# A minibinder against a cytoplasmic protein from Bacillota

Target sequence: MKIRDLLPIGSIVRLKDGEKRLMINGIMQSDASGDGKEYNYLGILYPEGHIGDQFQYLFNHEDIKEIVFRGYEDIERTEFLDKLTKLYEQ

Starting binder: NSITIIVVDKDGNEVTGTIPLDAPTVTATLENDDVKAFVVLRILKEDGEYLVKIKVRDLNDGTLSSTIIYLPPDDDEDPPTVRLRLERVV

Modelled complex:
Amino acid sequence: MKIRDLLPIGSIVRLKDGEKRLMINGIMQSDASGDGKEYNYLGILYPEGHIGDQFQYLFNHEDIKEIVFRGYEDIERTEFLDKLTKLYEQ
Amino acid sequence: NSITIIVVDKDGNEVTGTIPLDAPTVTATLENDDVKAFVVLRILKEDGEYLVKIKVRDLNDGTLSSTIIYLPPDDDEDPPTVRLRLERVV
């Protein structure tokens, strides 16, 4: 999964193994495991928002079955993703 | 330039450190009587601007936090401060 192809933060999705909607509020985040496995997305419950650390979900793009809403995109986001891509390539 | 990082564990204990942004990757161990945390920064410097990806691992219990931040180029004041909460294991 290329960083430039990630969904924008604010996107609302459903995962293959659930019906609850999640809002993406983070990208390229690590879980609490000792190996620091990295996921494409961090999501929180929709519409509740952030209601506690235990209600945060790490997942990859292939875990998504439905994009309910695609979040906001602009040139500032594009430039940020270009910089993030450079960070990962260095 | 440098960045000040406050690591907050799941019990609310804190450790603080100031870390120089003088290489593409910088590591540090932040330690006090309550918290021992290993911090890894991945840093892109471009046109006087910084993009910093921070990973933090609690060395006592192995919990991990990751974040991506953008630092403004001209900071004549105190080093910018980032507060990181270690994620709960669910």
């Amino acid at each position: 999964m290329k960083i430039r192809d990630l969904l924008p933060i604010g996107s609302i999705v459903r995962l293959k193994d659930g019906e609850k909607r999640l809002m993406i509020n983070g990208i390229m985040q690590s879980d609490a495991s000792g190996d620091g496995k990295e996921y494409n997305y961090l999501g929180i419950l929709y519409p509740e928002g952030h209601i506690g650390d235990q209600f945060q979900y790490l997942f990859n793009h292939e875990d998504i079955k439905e994009i309910v809403f695609r979040g906001y995109e602009d040139i500032e986001r594009t430039e940020f993703l270009d910089k993030l891509t450079k960070l990962y390539e260095q | 330039n440098s960045i000040t990082i406050i690591v907050v564990d799941k019990d609310g204990n804190e450790v603080t450190g100031t870390i120089p942004l003088d290489a593409p990757t910088v590591t540090a161990t932040l330690e006090n009587d309550d918290v021992k945390a290993f911090v890894v920064l991945r840093i892109l410097k471009e046109d006087g601007e910084y993009l910093v990806k921070i990973k933090v691992r609690d060395l006592n219990d192995g919990t991990l936090s990751s974040t991506i931040i953008y630092l403004p180029p001209d900071d004549d004041e105190d080093p910018p401060t980032v507060r990181l909460r270690l994620e709960r294991v669910v």

The site on this Bacillota cytoplasmic protein included a helix carrying hydrophobic Phe80, Leu84, Leu87 and Tyr88 beside Lys83 and Lys86. It also took in two more polar stretches of strand and loop, from Ile27 to Glu38 and from Asp53 to Leu58. The starting binder laid its strands against the helix, with Leu44, Leu51 and Ile68 supplying nonpolar contact. All structures and changes in binding described here came from computational modelling of the interface, and none was measured.

## The strands facing the helix

The first mutant changed binder Lys53 to Trp and Leu64 to Tyr, and predicted affinity held about level. Lys53 had formed a salt bridge with target Glu38 and lain against Leu87 and Tyr88, whereas tryptophan met target Leu84. Tyr64 only grazed the target loop where leucine had rested. Binder Arg42 took over the Glu38 bridge, perhaps offsetting these losses. The starting design remained the running best.

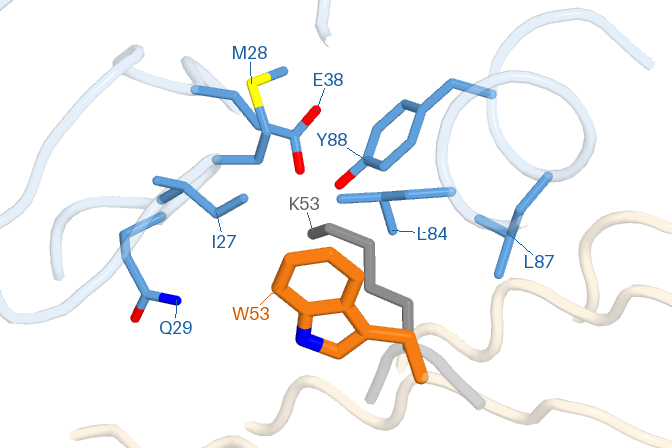
Binder Lys53 to Trp, with the old side chain gray, the new one orange and target residues, including Glu38, Leu84, Leu87 and Tyr88, blue. In every panel, a dashed line is a polar contact in that particular model; a bond that most other predictions lack is treated as absent in the text.

Changing binder Leu44 to Gln and Lys55 to Asn brought a large predicted loss. Leu44 had rested against target Lys83, Lys86 and Leu87, while Lys55 had made only glancing contact. The mutant could not be placed reliably, but a polar amide plausibly suited that patch of leucine and lysine hydrocarbon poorly.

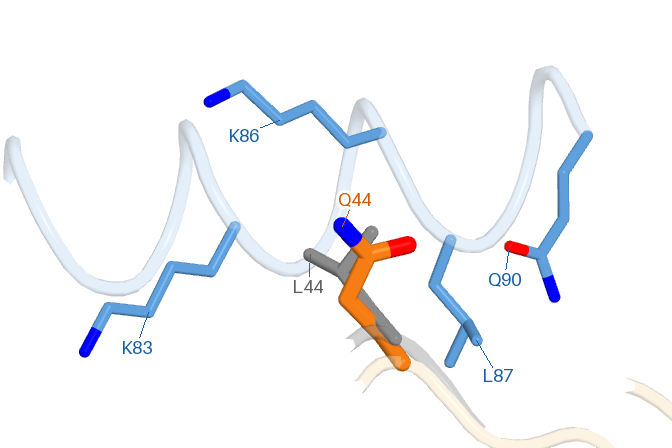
Binder Leu44 to Gln, beside target Lys83, Lys86, Leu87 and Gln90.

With binder Lys53 to Ile and Pro72 to Phe, predicted affinity rose sharply. Ile53 gave up the bridge to target Glu38 but added Leu84 to its contacts with Leu87 and Tyr88, a natural setting for a branched hydrophobic side chain. The binder shifted, bringing its Lys55 into a hydrogen bond with target Ser30 and its Ser65 against target Ala32. Neither residue at position 72 touched the target consistently, so any contribution there was presumably indirect. Both mutations were carried forward in the new running best.

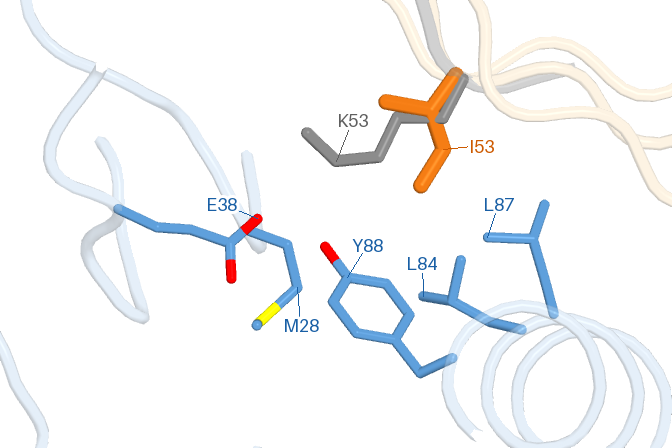
Binder Lys53 to Ile, among target Glu38, Leu84, Leu87 and Tyr88.

## The binder's tail and the helix face

Binder Leu44 to Lys, Arg57 to Gly and Glu87 to Tyr together made predicted affinity fall steeply. In the running best, Glu87 in the binder's tail lay against target Asp53 and hydrogen-bonded to Gln56, while Arg57 hardly reached the target. No dependable structure emerged. Losing that hydrogen bond could have hurt, as could putting a positive charge at position 44 beside target Lys83.

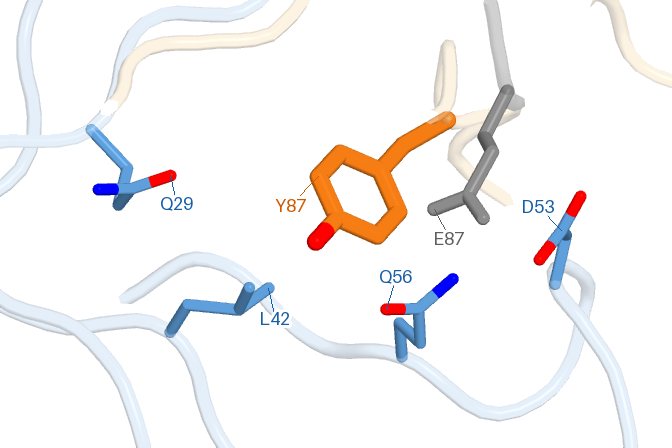
Binder Glu87 to Tyr, with target Gln29, Leu42, Asp53 and Gln56.

The next mutant combined binder Glu46 to Leu, Ile53 to Phe and Val90 to Met, for a large predicted loss. Glu46 had bridged to target Lys86. Val90 had paired its backbone with those of target Gln56 and Leu58 while leaning on Tyr57. The new arrangement was uncertain, though the bulkier residues at 53 and 90 may have fitted this pose poorly.

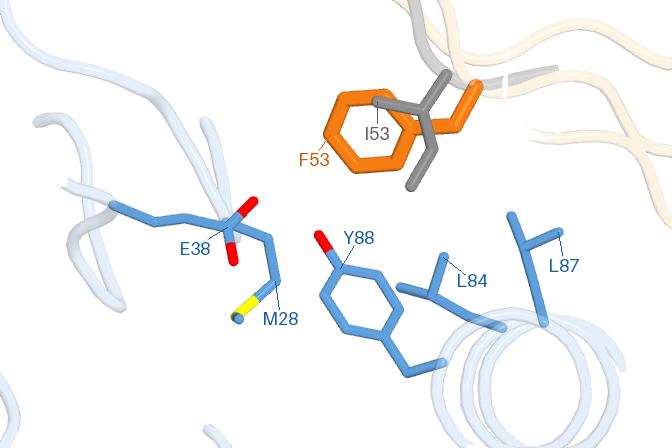
Binder Ile53 to Phe, near target Met28, Leu84, Leu87 and Tyr88.

When the binder took Arg42 to Phe, Ile43 to Tyr and Val90 to Phe, predicted affinity fell far below the running best. Arg42 had lain along target Leu87 and Tyr88, and the backbone of binder Ile43 had bonded to target Gln90. There was no trustworthy pose to inspect, but an aromatic ring at 90 might have crowded the tail's backbone pairing.

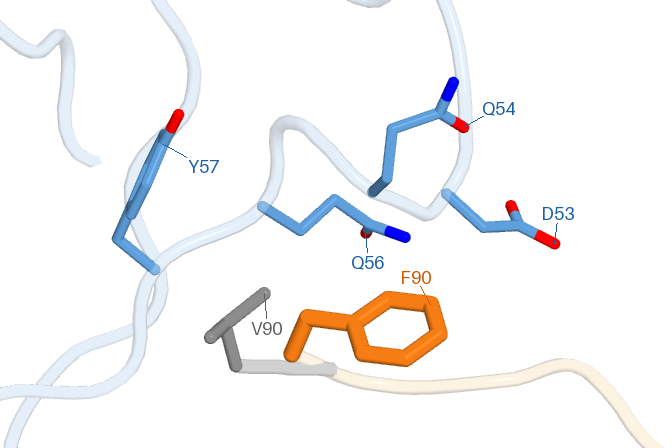
Binder Val90 to Phe, alongside target Asp53, Gln54, Gln56 and Tyr57.

Binder Leu51 to Ile with Glu87 to Tyr produced a heavy predicted loss. Ile51 kept leucine's contacts with target Lys83, Leu84 and Leu87. Tyr87 touched target Asp53 and Gln56 but lacked glutamate's hydrogen bond, and binder Val90 also lost its backbone bond to Gln56. That suggested a loosened tail, although the altered branching at 51 could have contributed.

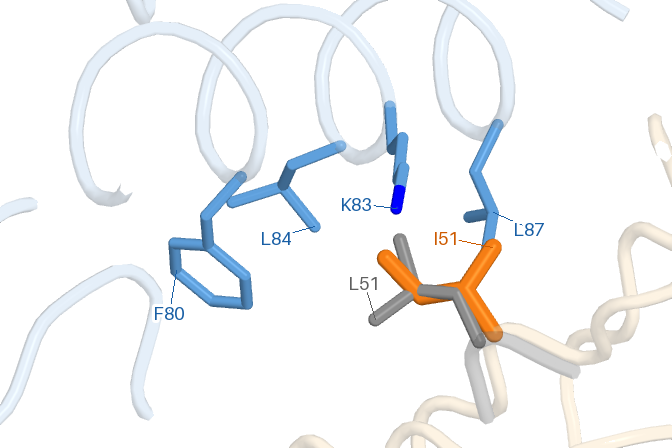
Binder Leu51 to Ile, facing target Phe80, Lys83, Leu84 and Leu87.

After binder Glu46 to Arg, Leu64 to Ile and Arg88 to Ser, predicted affinity fell sharply. Leu64 had only brushed target Ala32, and Arg88 had bonded through its backbone to target Asp53. The mutant's contacts could not be established, but arginine at 46 would be expected to repel target Lys86, which glutamate had attracted.

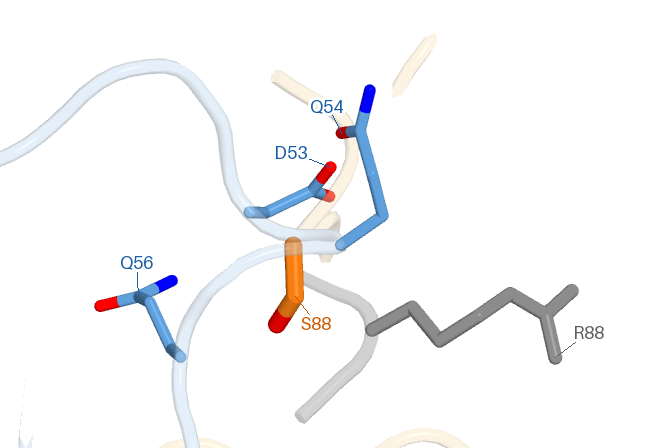
Binder Arg88 to Ser, laid onto the earlier design's pose, with target Asp53, Gln54 and Gln56.

Mutating binder Glu46 to Lys, Leu51 to Asn and Glu87 to Val gave a large predicted loss. No reliable complex was found, and each mutation had a plausible cost. Lysine brought like charge toward target Lys86, asparagine put a polar group where leucine had covered target Leu84 and Leu87, and valine's side chain could not hydrogen-bond to target Gln56.

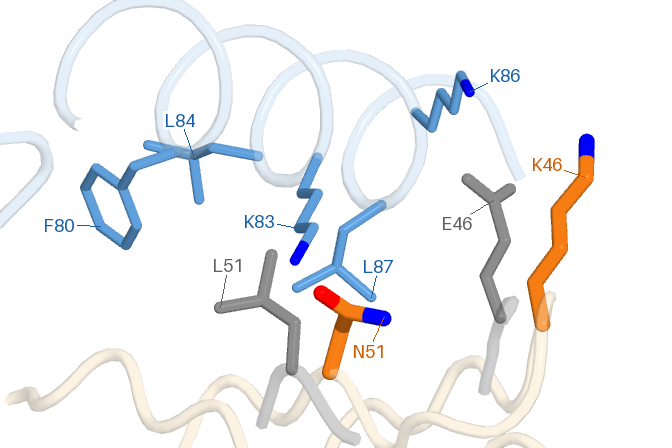
Binder Leu51 to Asn and Glu46 to Lys, with target Phe80, Lys83, Leu84, Lys86 and Leu87.

## The periphery

Binder Lys10 to Glu came with the reversion Phe72 to Pro, and predicted affinity fell a long way. Neither position made lasting target contact before or after. Yet the binder shifted, its Ile53 leaving target Leu84 and its Ser65 leaving target Ala32. Proline lacks a backbone amide hydrogen and often distorts strands, so phenylalanine may have helped earlier by changing how this strand sat. An effect of the charge reversal at 10 could not be excluded.

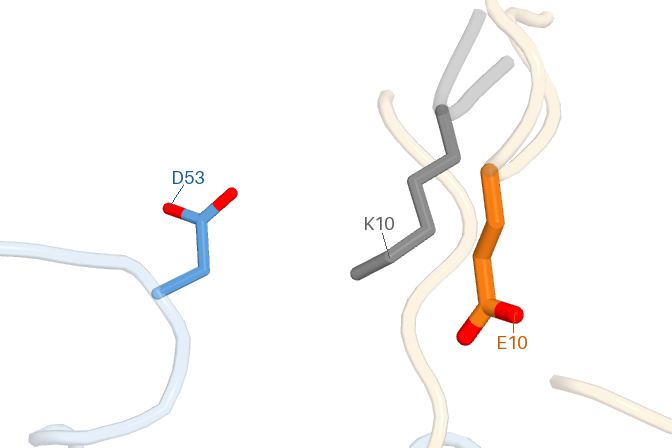
Binder Lys10 to Glu, shown with target Asp53.

## The tail and the flanks of the helix

Binder Arg42 to Lys and Glu87 to Asp led to a predicted loss. Both preserved charge, but Lys42 only skimmed target Leu87, where arginine had covered Leu87 and Tyr88. The shorter Asp87 lost the bond to target Gln56 and held its negative charge close to Asp53. Reach and shape seemed to matter beyond charge alone.

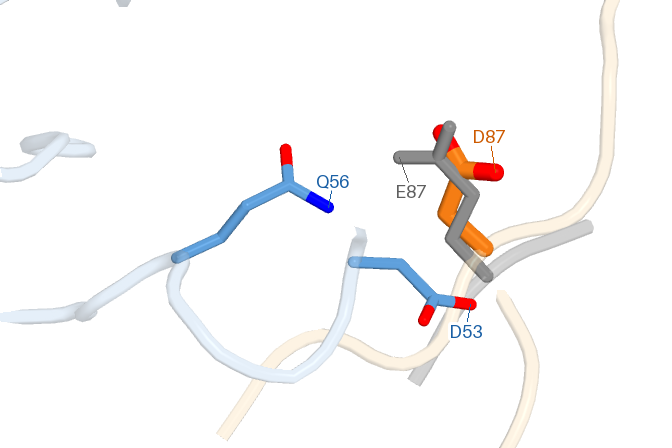
Binder Glu87 to Asp, next to target Asp53 and Gln56.

For binder Ile69 to Tyr, Glu87 to Arg and Arg88 to Ala, the predicted loss was large. Ile69 had nestled against target Ile27, Phe80 and Leu84; tyrosine kept the helix contacts and bonded to the backbone of target Ile27 and Met28. Arg87 lacked glutamate's bond to target Gln56, and the backbone bond from binder position 88 moved from target Asp53 to Gln56. The new hydrogen bonds apparently did not repay the rearranged tail or the extra bulk at 69.

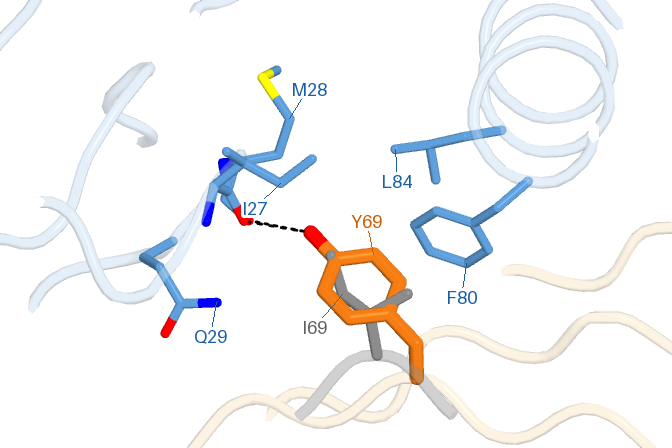
Binder Ile69 to Tyr, among target Ile27, Met28, Phe80 and Leu84.

Binder Leu44 to Trp and Glu46 to Tyr sent predicted affinity steeply down. Leucine had fitted against target Lys83 and Leu87, and glutamate had paired with target Lys86. The rings may have been too bulky for this edge of the helix, though no convincing pose was available to confirm it.

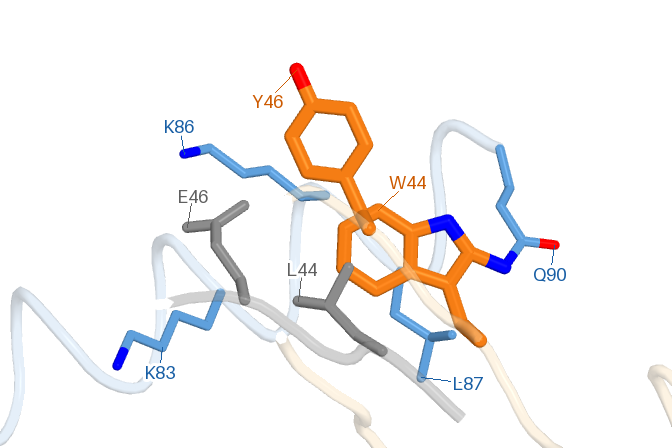
Binder Leu44 to Trp and Glu46 to Tyr, opposite target Lys83, Lys86, Leu87 and Gln90.

## The target's Ser30 loop, the helix edge and the tail

With binder Glu46 to Leu, Ser65 to Asn and Val90 to Ala, predicted affinity rose. Leu46 surrendered the salt bridge and scarcely reached target Lys86. Where serine had simply touched target Ala32, Asn65 also met Asp31 and hydrogen-bonded to the backbone of target Ser30 and Asp31, a good use of an amide against a loop. Ala90 preserved the tail's backbone pairing and its contact with target Tyr57, and binder Leu71 gained contact with target Phe80. Asn65 looked the likeliest contributor, but it was never tested alone. All three mutations passed into the new running best.

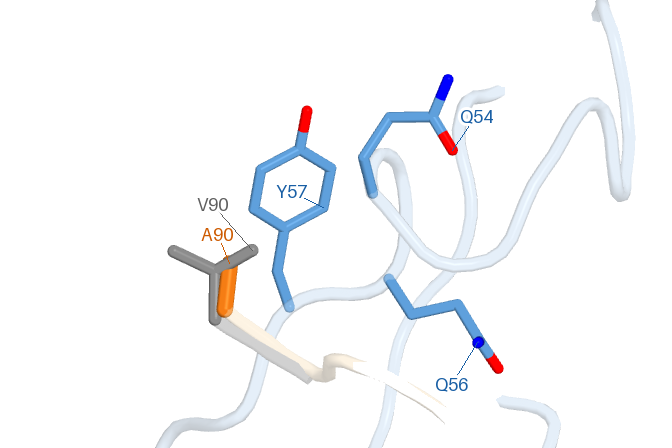
Binder Val90 to Ala, beside target Gln54, Gln56 and Tyr57.

Binder Leu44 to Ile, paired with the reversion Leu46 to Glu, gave a predicted loss. Glu46 restored the bridge to target Lys86, but Ile44 traded target Lys83 for Lys86, and binder Asn65 no longer rested against target Asp31. The salt bridge was evidently not enough, perhaps because leucine's shape at 44 mattered more.

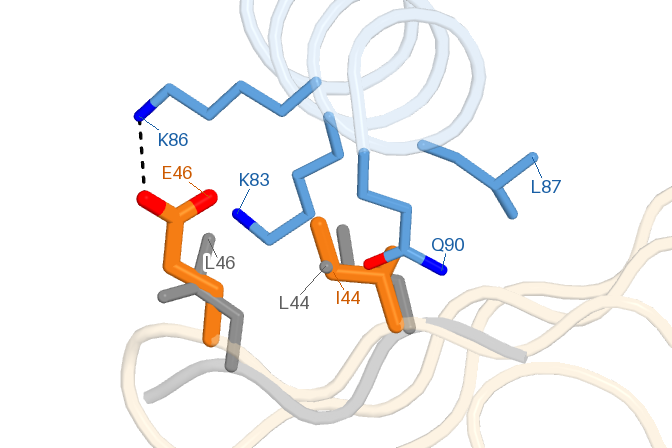
Binder Leu44 to Ile and Leu46 to Glu, with target Lys83, Lys86 and Leu87.

A mutant carrying binder Pro24 to Gly, Leu46 to Tyr and Glu87 to Leu showed a large fall in predicted affinity. Position 24 stayed at the fringe of target Gln90, and Tyr46 made fuller contact with target Lys86. Binder Leu87 still touched target Asp53 but lost the bond to Gln56, while binder Thr67 lost its bond to the backbone of target Ser30. Weaker polar anchoring was a plausible cause, possibly compounded by glycine's flexibility.

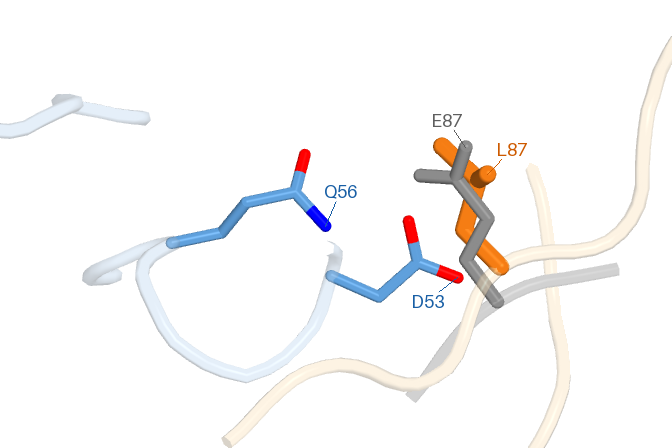
Binder Glu87 to Leu, near target Asp53 and Gln56.

Combining binder Arg42 to Glu, Arg57 to Ala and Glu87 to Asp caused a steep predicted loss. Arg42 had covered target Leu87 and Tyr88, whereas Arg57 had only skirted the target loop around Ser33. The mutant's placement was unresolved, but shorter side chains at 42 and 87 may again have fallen short of the target's helix and Gln56.

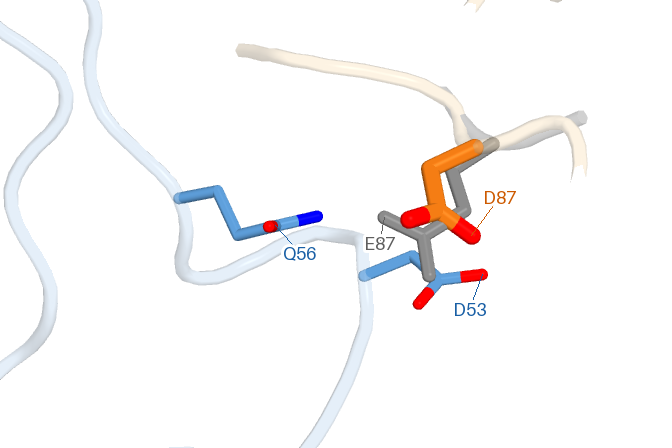
Binder Glu87 to Asp, with target Asp53 and Gln56.

## The whole interface

The best design overall carried binder Glu46 to Leu, Lys53 to Ile, Ser65 to Asn, Pro72 to Phe and Val90 to Ala. Its interface was modelled with confidence, and its predicted gain over the start was large.

Final binder: NSITIIVVDKDGNEVTGTIPLDAPTVTATLENDDVKAFVVLRILKLDGEYLVIIKVRDLNDGTLNSTIIYLFPDDDEDPPTVRLRLERVA

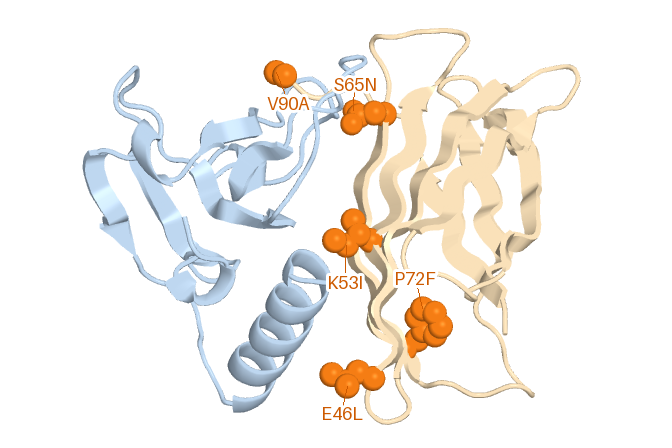
The whole final complex, with the target pale blue, the binder pale orange and side chains that differ from the start as orange spheres.

The predictions favored aliphatic side chains against the target helix, with binder Leu44, Leu51, Ile53, Ile69 and Leu71 covering the surface from target Phe80 to Tyr88. At the margins, binder Arg42 lay along target Leu87 and Tyr88, and binder Glu49 bridged to target Lys83. The target's Ser30 loop suited hydrogen-bonding partners, supplied by binder Lys55, Asn65 and Thr67. In the binder's tail, the favored arrangement had glutamate at 87 reaching target Gln56 and a small residue at 90 pairing with the target backbone.

Because mutations always came in groups, the cautions for individual binder positions remained inferences. The predictions disfavored replacing Leu44, Leu51 or Glu87, even conservatively, as well as replacing Arg42, placing positive charge at 46, enlarging residue 90 or returning proline to 72. The salt bridges from binder positions 46 and 53 were dispensable in designs that gained hydrophobic contact with the helix and hydrogen bonds to the loop.